# Side-chain replacements in a nanobody against a MarR family regulator

A glutamate projects from one helix of the target, a MarR family transcriptional regulator from Natronomonas, placing a negative charge beside a patch of leucine, isoleucine and proline. The binder modelled against this site is a nanobody of 117 residues. All structures and outcomes here come from structure prediction, and none from binding measurements.

Target sequence: MSTDDPVELGVQLLARLEHAELSLPELIDRIETVSTHPETTRAILEEAERRGHISRDGETVKPVSGQFLSFESEVVTRGGEFECRRCGASISTGYFMKLEAGEHGPFGSSCIRKVTGRE

Starting binder sequence: QVQLQESGGGLVQPGGSLRLSCAASGSISSIYYAGWYRQAPGKQREPVAISLFESFILYAEPVKGRFTISRDNAQNKVYLQMNSLKPEDTAVYYCWLGAGSFSDASWGQGTQVTVSS

The two are predicted to dock like this:
């Protein structure tokens, strides 16, 4: 499954964000699309910061991304019956990010833009 | 579900200090997220101090350097020490605490803080 290494998947997600900054609640919102288990969330945060993918700036966190996700080549869509990993809504088209650690999804179209910062 | 009991609010003069307390049911070692939010009349509830685990603590810019969030693991309590209080700090302050996912966090009932001469 694409979640066999959720820490690596979460770190790779955080390395591809387009946001200029995120509040802590917004940051956790993105991480919880990978895992809602608190020890996994801790590991993602700590490793992403250790690798320099996020930095702390006052009351916010700034993603430090070298390469944004390409929606043309790194997002795939599939038809089916899904629940969006961000909001839990039933969706008939799932959007999946193709990260090196695996595919991350499904998302609805608005949620994948929100998670990545392309909104 | 975690039960939260806030205390320590009240009326204070500008420049004064208050210490808010939040008593949580259950072990403090199972609590992953803690925070304090505030809501002034006519405004949306906003974060004041957030502690993710013990390692990620951020403060809202207007309170940075004046407010400190802390925990007492032995007492299952979360605190907000508020120094150098200003009239702009007047609000209802809410304890917020998560023992599972962030979205499942519990809220206190709120305690009024009023900073006025």
């Amino acid at each position: 499954m694409s979640t066999d290494d959720p820490v690596e998947l979460g770190v790779q997600l955080l390395a591809r964000l387009e946001h200029a900054e995120l509040s802590l609640p917004e940051l956790i919102d993105r991480i919880e699309t990978v895992s809602t288990h608190p020890e996994t969330t801790r590991a993602i945060l700590e490793e992403a910061e250790r690798r320099g993918h996020i930095s702390r700036d006052g009351e916010t966190v700034k993603p430090v991304s070298g390469q944004f996700l390409s929606f043309e080549s790194e997002v795939v869509t599939r038809g089916g019956e899904f629940e969006c990993r961000r909001c839990g809504a039933s969706i008939s088209t799932g959007y999946f990010m193709k990260l090196e650690a695996g595919e991350h999804g499904p998302f609805g179209s608005s949620c994948i833009r929100k998670v990545t910062g392309r909104e | 579900q975690v039960q939260l009991q806030e205390s320590g609010g009240g009326l204070v003069q500008p420049g004064g200090s208050l210490r808010l307390s939040c008593a949580a049911s259950g072990s403090i070692s199972s609590i992953y997220y803690a925070g304090w939010y505030r809501q002034a009349p006519g405004k949306q509830r906003e974060p004041v101090a957030i502690s993710l685990f013990e390692s990620f603590i951020l403060y809202a810019e207007p309170v940075k350097g004046r407010f400190t969030i802390s925990r007492d693991n032995a007492q299952n309590k979360v605190y907000l020490q508020m120094n150098s209080l200003k009239p702009e700090d007047t609000a209802v302050y809410y304890c917020w605490l998560g023992a599972g996912s962030f979205s499942d966090a519990s809220w206190g009932q709120g305690t009024q803080v009023t900073v006025s001469s």

Residues are numbered sequentially along each chain, without an antibody numbering scheme. Each trial is compared with the parent sequence, the best design up to that point.

## Leu52 to Asp, Phe53 to Leu and Ser103 to Ala

Together, these replacements in the binder's CDR2 and CDR3 loops are predicted to be very harmful, and the complex cannot be modelled reliably. In the parent sequence, Leu52 lies against target Leu24 and Ile28, Phe53 covers target Pro38, Thr41, Arg42 and Leu45, and Ser103 grazes target Glu32. Burying a charge and shrinking the ring could both be costly, but their effects are not separated.

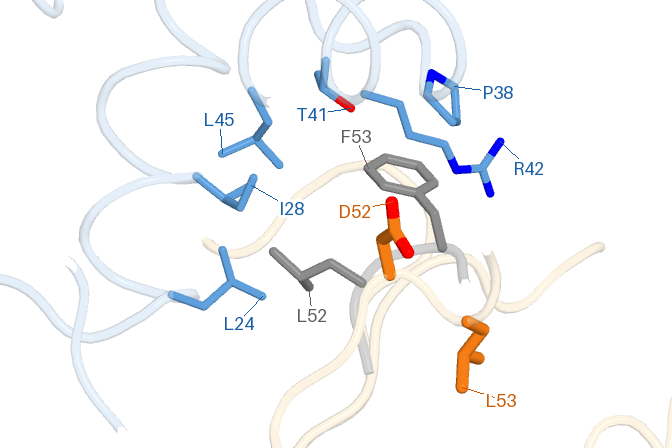
Leu52 to Asp and Phe53 to Leu near target Leu24, Ile28, Pro38 and Leu45, with old side chains gray, new ones orange and target residues blue. Each close-up shows one of several predicted models, with close polar atoms joined by dashes; the text counts only contacts that most of the models share.

## Tyr33 to Thr

Predicted binding is weaker. In CDR1, Tyr33 only brushes target Glu32, Pro38 and Thr41, and threonine makes no lasting contact. Binder Ile50, Phe53 and Leu58 each lose a hydrophobic contact, so despite gains elsewhere, the ring may help position its neighbours.

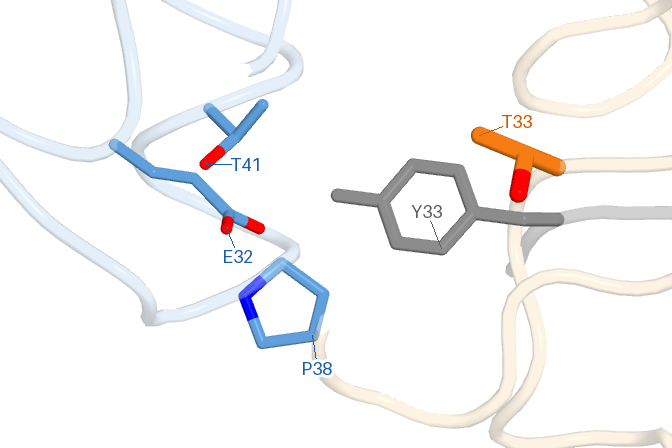
Tyr33 to Thr, with target Glu32, Pro38 and Thr41.

## Leu58 to Ile

This CDR2 replacement is predicted to be harmless, though no improvement. Isoleucine keeps the contacts with target Leu24 and Glu59 and gives up Thr60, which appears dispensable.

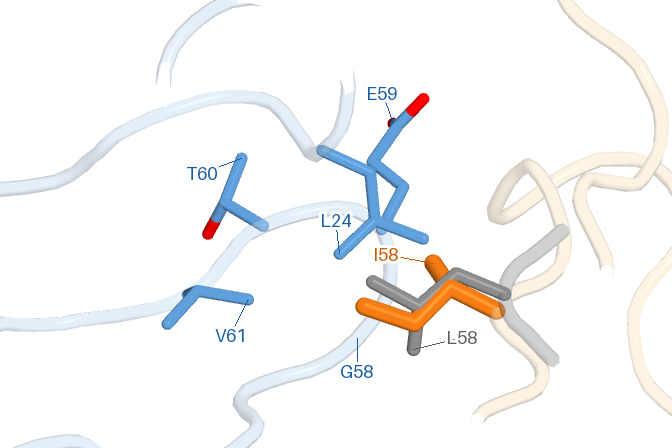
Leu58 to Ile, with target Leu24, Glu59 and Thr60.

## Leu58 to Ala

Alanine ranks higher and enters the parent sequence. Its methyl group still reaches target Leu24 and Glu59, while binder Ser103 gains hydrogen bonds to target Glu32 and binder Ile50 loses target Pro25. Removing a branched side chain may let the nanobody settle differently.

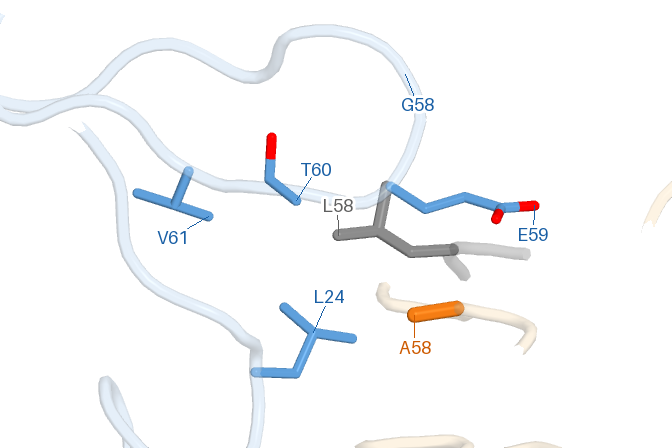
Leu58 to Ala, with target Leu24, Glu59 and Thr60.

## Ser30 to Gly

Predicted affinity is essentially unchanged, and serine stays. Neither residue makes a lasting target contact from this CDR1 position.

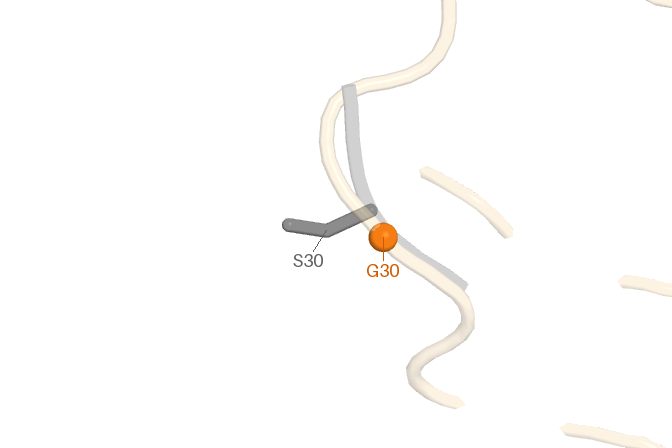
Ser30 to Gly, with no target residue near enough to draw.

## Ser103 to Arg

Arginine is predicted to boost binding and is carried forward. Serine hydrogen-bonds to target Glu32 through both backbone and side chain. Arginine keeps the backbone bond, adds a salt bridge to Glu32 and a hydrogen bond to its backbone, and lies along Glu32 and Thr36. A long, positive side chain plausibly suits this acidic helix.

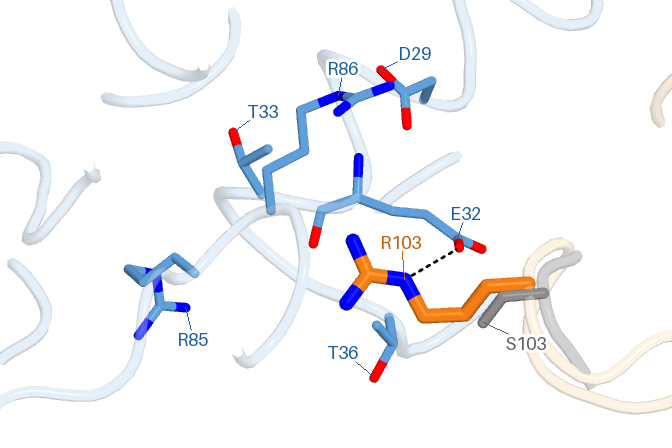
Ser103 to Arg, with target Asp29, Glu32 and Thr36.

## Tyr32 to Ile, Phe56 to Ser and Arg103 to Tyr

The combination ranks far lower, with no dependable binding arrangement. It alters three contact points at once: Tyr32 on target Pro38, Phe56 across target Leu24, Leu45, Glu49 and Arg56, and Arg103 at target Glu32. Any of them could contribute.

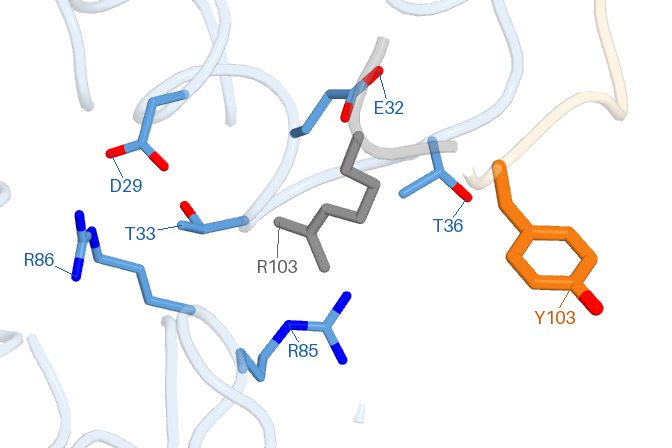
Arg103 to Tyr, overlaid on the parent sequence's pose, with target Glu32 and Thr36.

## Ile57 to Phe, Tyr59 to His and Phe102 to Gln

These replacements are predicted to diminish binding. Phe57 gains a backbone hydrogen bond to target Arg56 as binder Ser55 loses its own. His59 loosens the tyrosine's contact with target Glu59, and binder Lys64 loses its salt bridge to that glutamate. Gln102 retains the contacts with target Pro25, Ile28 and Glu32 and adds a hydrogen bond to the Pro25 backbone. New hydrogen bonds therefore need not mean a better design.

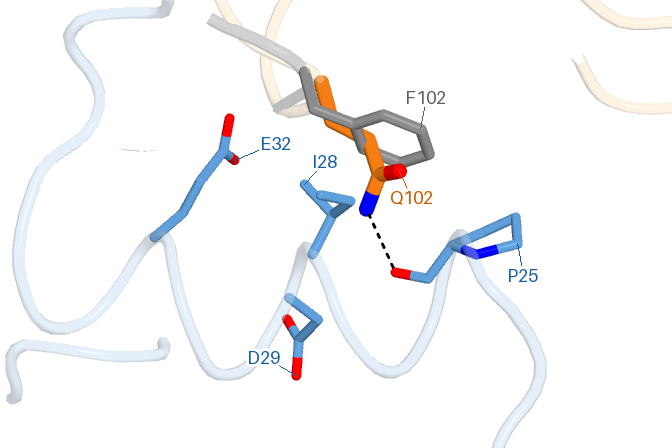
Phe102 to Gln, with target Pro25, Ile28 and Glu32.

## Ile57 to Val

Valine is predicted to be neutral and is not kept. Isoleucine only skims target Leu24 and Glu59, and valine only Leu24, so there is probably little to lose.

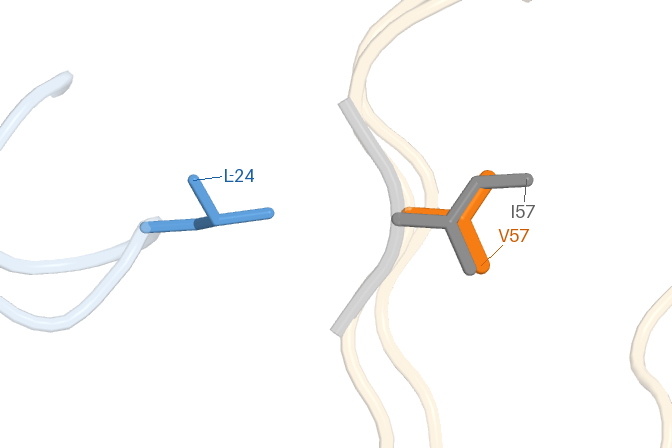
Ile57 to Val, with target Leu24.

## Ile57 to Val, Ala58 to Ile and Gly100 to Phe

Predicted binding is much weaker. Val57 and Ile58 both reach target Arg56, while Phe100 merely brushes target Thr36 and Pro38. Binder Arg103 gains a salt bridge to target Asp29 but loses its backbone bond to Glu32, and binder Ser101 leaves Thr36. Since valine alone is neutral, added bulk at 58 or 100 is the likelier cause.

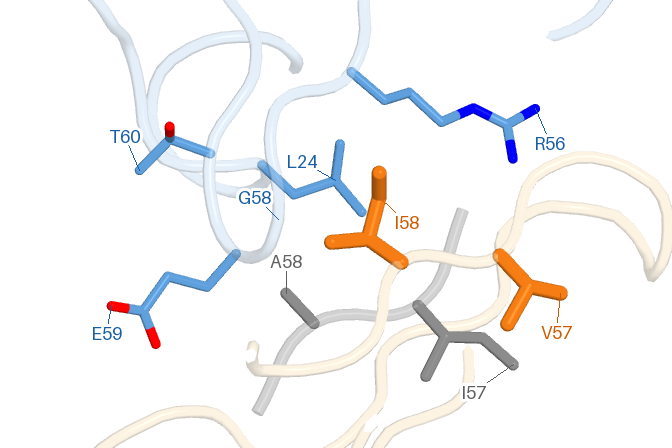
Ala58 to Ile and Ile57 to Val, with target Leu24, Arg56 and Glu59.

## Ala58 to Val

Valine ranks lower. It touches target Leu24 and Glu59 just as alanine does, but binder Lys64 loses its salt bridge to Glu59. As with leucine and isoleucine, a branched hydrocarbon seems to fit less well here.

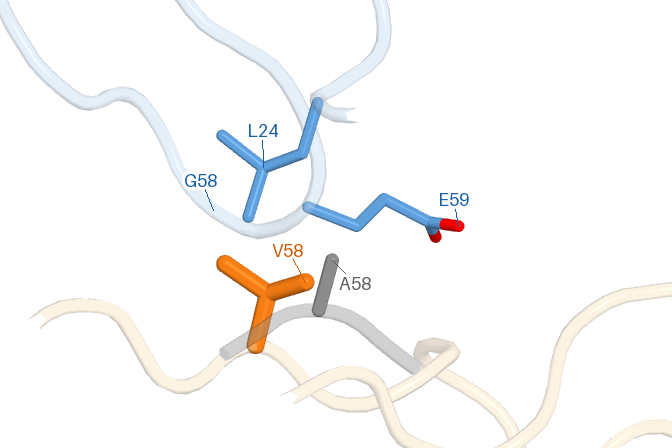
Ala58 to Val, with target Leu24 and Glu59.

## Tyr32 to Val

Predicted affinity is far lower, although valine still contacts target Pro38. Binder Arg103 leaves target Thr36 and bonds to the Arg86 backbone, and the Lys64 salt bridge to target Glu59 disappears. Aromatic rings stack well on proline, which may matter, but the contacts do not fully explain so large a loss.

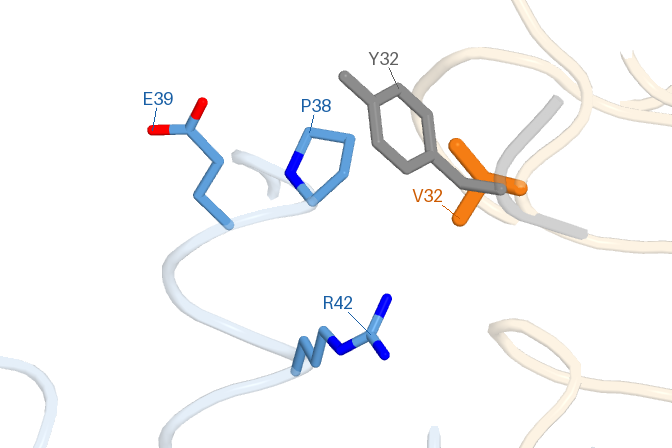
Tyr32 to Val, with target Pro38, Glu39 and Arg42.

## Ala58 to Tyr, Gly100 to Ile and Ser101 to His

This set is predicted to be very harmful, leaving the nanobody's placement uncertain. Three small residues grow: Ala58 beside target Leu24 and Glu59, Gly100 near target Pro38, and Ser101 against target Thr36. Crowding is plausible but cannot be assigned to one position.

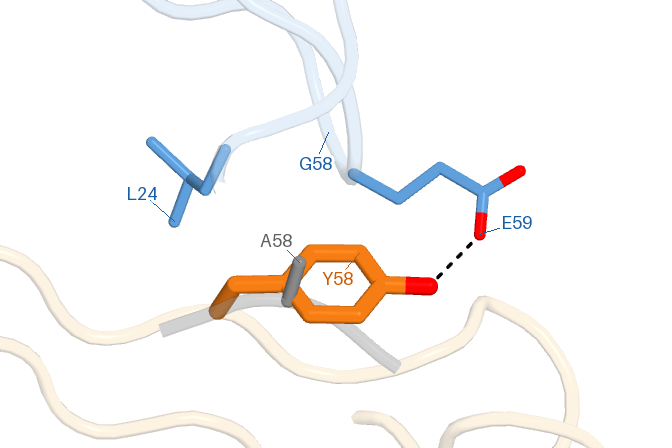
Ala58 to Tyr, with target Leu24, Gly58 and Glu59.

## Arg103 to Lys

Lysine ranks about level, so arginine remains. It lies against target Glu32 and keeps the backbone hydrogen bond, without the salt bridge or the Thr36 contact. Length and positive charge may matter more than a particular ion pair.

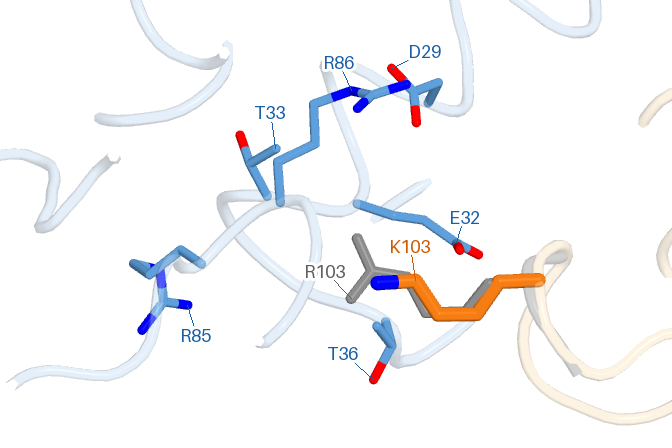
Arg103 to Lys, with target Glu32 and Thr36.

## Arg103 to Tyr

On its own, tyrosine is predicted to diminish binding. It rests on target Asp29 and gives up all of arginine's contacts with Glu32 and Thr36. Serine, arginine and lysine all keep the backbone bond to Glu32, which the rigid ring may prevent.

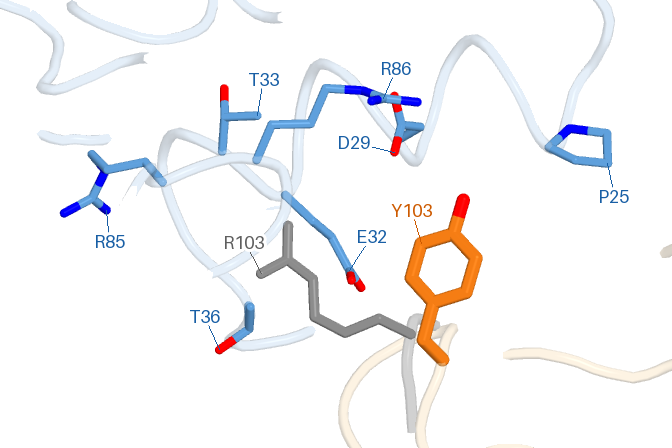
Arg103 to Tyr, with target Asp29, Glu32 and Thr36.

## Tyr33 to His, Ala58 to Gln and Phe102 to Ala

The three replacements are jointly predicted to be helpful, and all enter the parent sequence. His33 keeps a ring but only grazes target Glu32. Gln58 trades target Glu59 for Ser23, stays against Leu24 and hydrogen-bonds to its backbone, which alanine's side chain cannot do. Ala102 retains target Ile28 and the backbone bond to Glu32 but leaves Pro25, which binder Ile50 regains. Binder Arg103 loses its salt bridge. No single replacement can be credited with the gain.

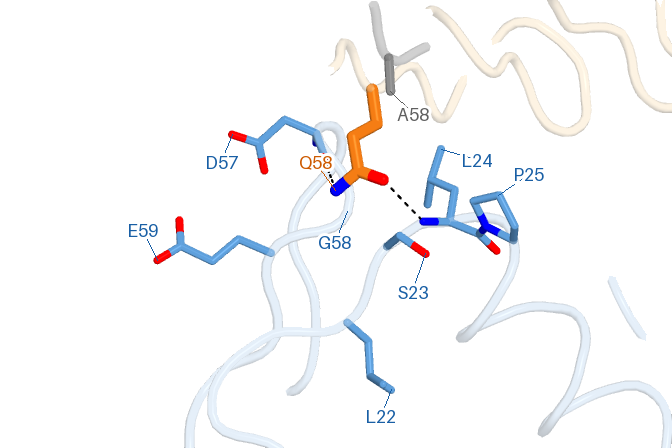
Ala58 to Gln, with target Ser23, Leu24 and Glu59.

## Ile50 to Leu

Leucine ranks far lower, and no reliable complex emerges. In CDR2, Ile50 sits against target Leu24 and Pro25. The two side chains are equal in size, so the position of the branch probably matters, either to this fit or to the nanobody's own strand.

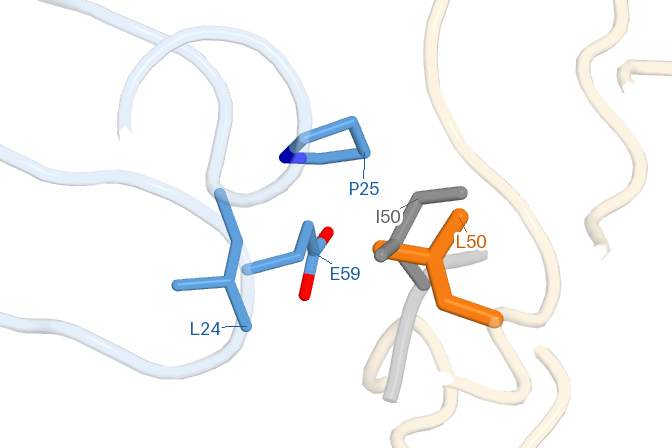
Ile50 to Leu, with target Leu24 and Pro25.

## Phe53 to Ser

Predicted binding is much weaker, again without a trustworthy model of the complex. Phe53 spans target Pro38, Thr41, Arg42 and Leu45, and a small polar side chain presumably leaves that helical surface uncovered.

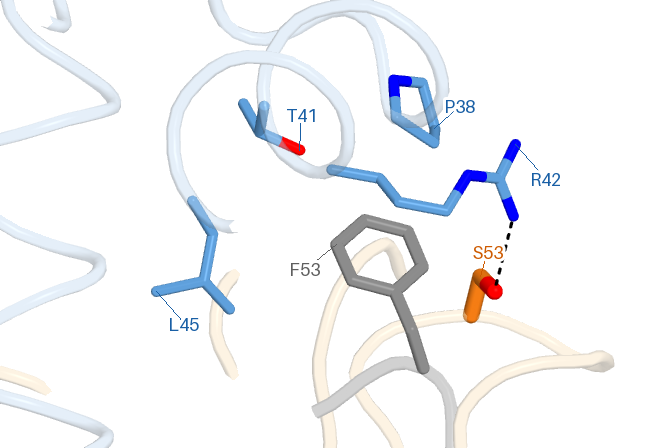
Phe53 to Ser, with target Pro38, Thr41, Arg42 and Leu45.

## The resulting design

The best design carries Tyr33 to His, Leu58 to Gln, Phe102 to Ala and Ser103 to Arg. It ranks far higher than the starting binder, and its interface is predicted with confidence.

Final binder sequence: QVQLQESGGGLVQPGGSLRLSCAASGSISSIYHAGWYRQAPGKQREPVAISLFESFIQYAEPVKGRFTISRDNAQNKVYLQMNSLKPEDTAVYYCWLGAGSARDASWGQGTQVTVSS

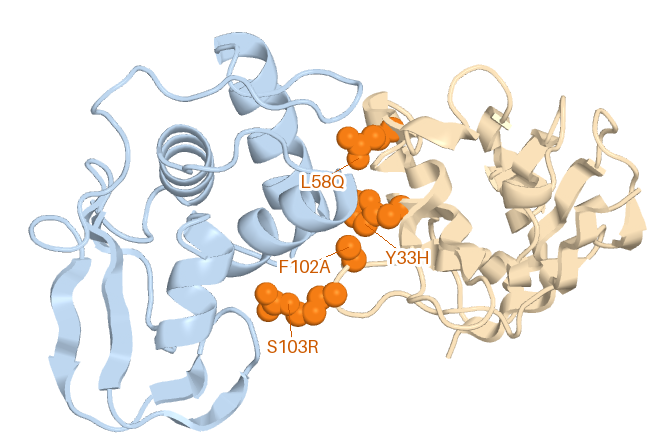
The final complex, with the target pale blue, the binder pale orange and side chains that differ from the start as orange spheres.

## What the target asks of a binder

The predictions favor hydrophobic cover of two target helices. Binder Ile50 and Leu52 meet target Leu24, Pro25 and Ile28, while the rings of Tyr32, Phe53 and Phe56 run from target Pro38 to Glu49. Single replacements support Tyr32, Ile50 and Phe53 directly; Leu52 and Phe56 are changed only in combinations.

At target Glu32, the predictions favor backbone hydrogen bonds from binder positions 102 and 103, with arginine or lysine at 103 and no requirement for a ring at 102. Position 58 does well with alanine or, alongside His33 and Ala102, with a glutamine that reaches the target Leu24 backbone.

They disfavor branched hydrocarbons at binder position 58, threonine at 33, tyrosine at 103 and combinations that enlarge both 58 and 100. The heaviest predicted penalties for single replacements come from removing the rings at 32 and 53 or exchanging Ile50 for leucine.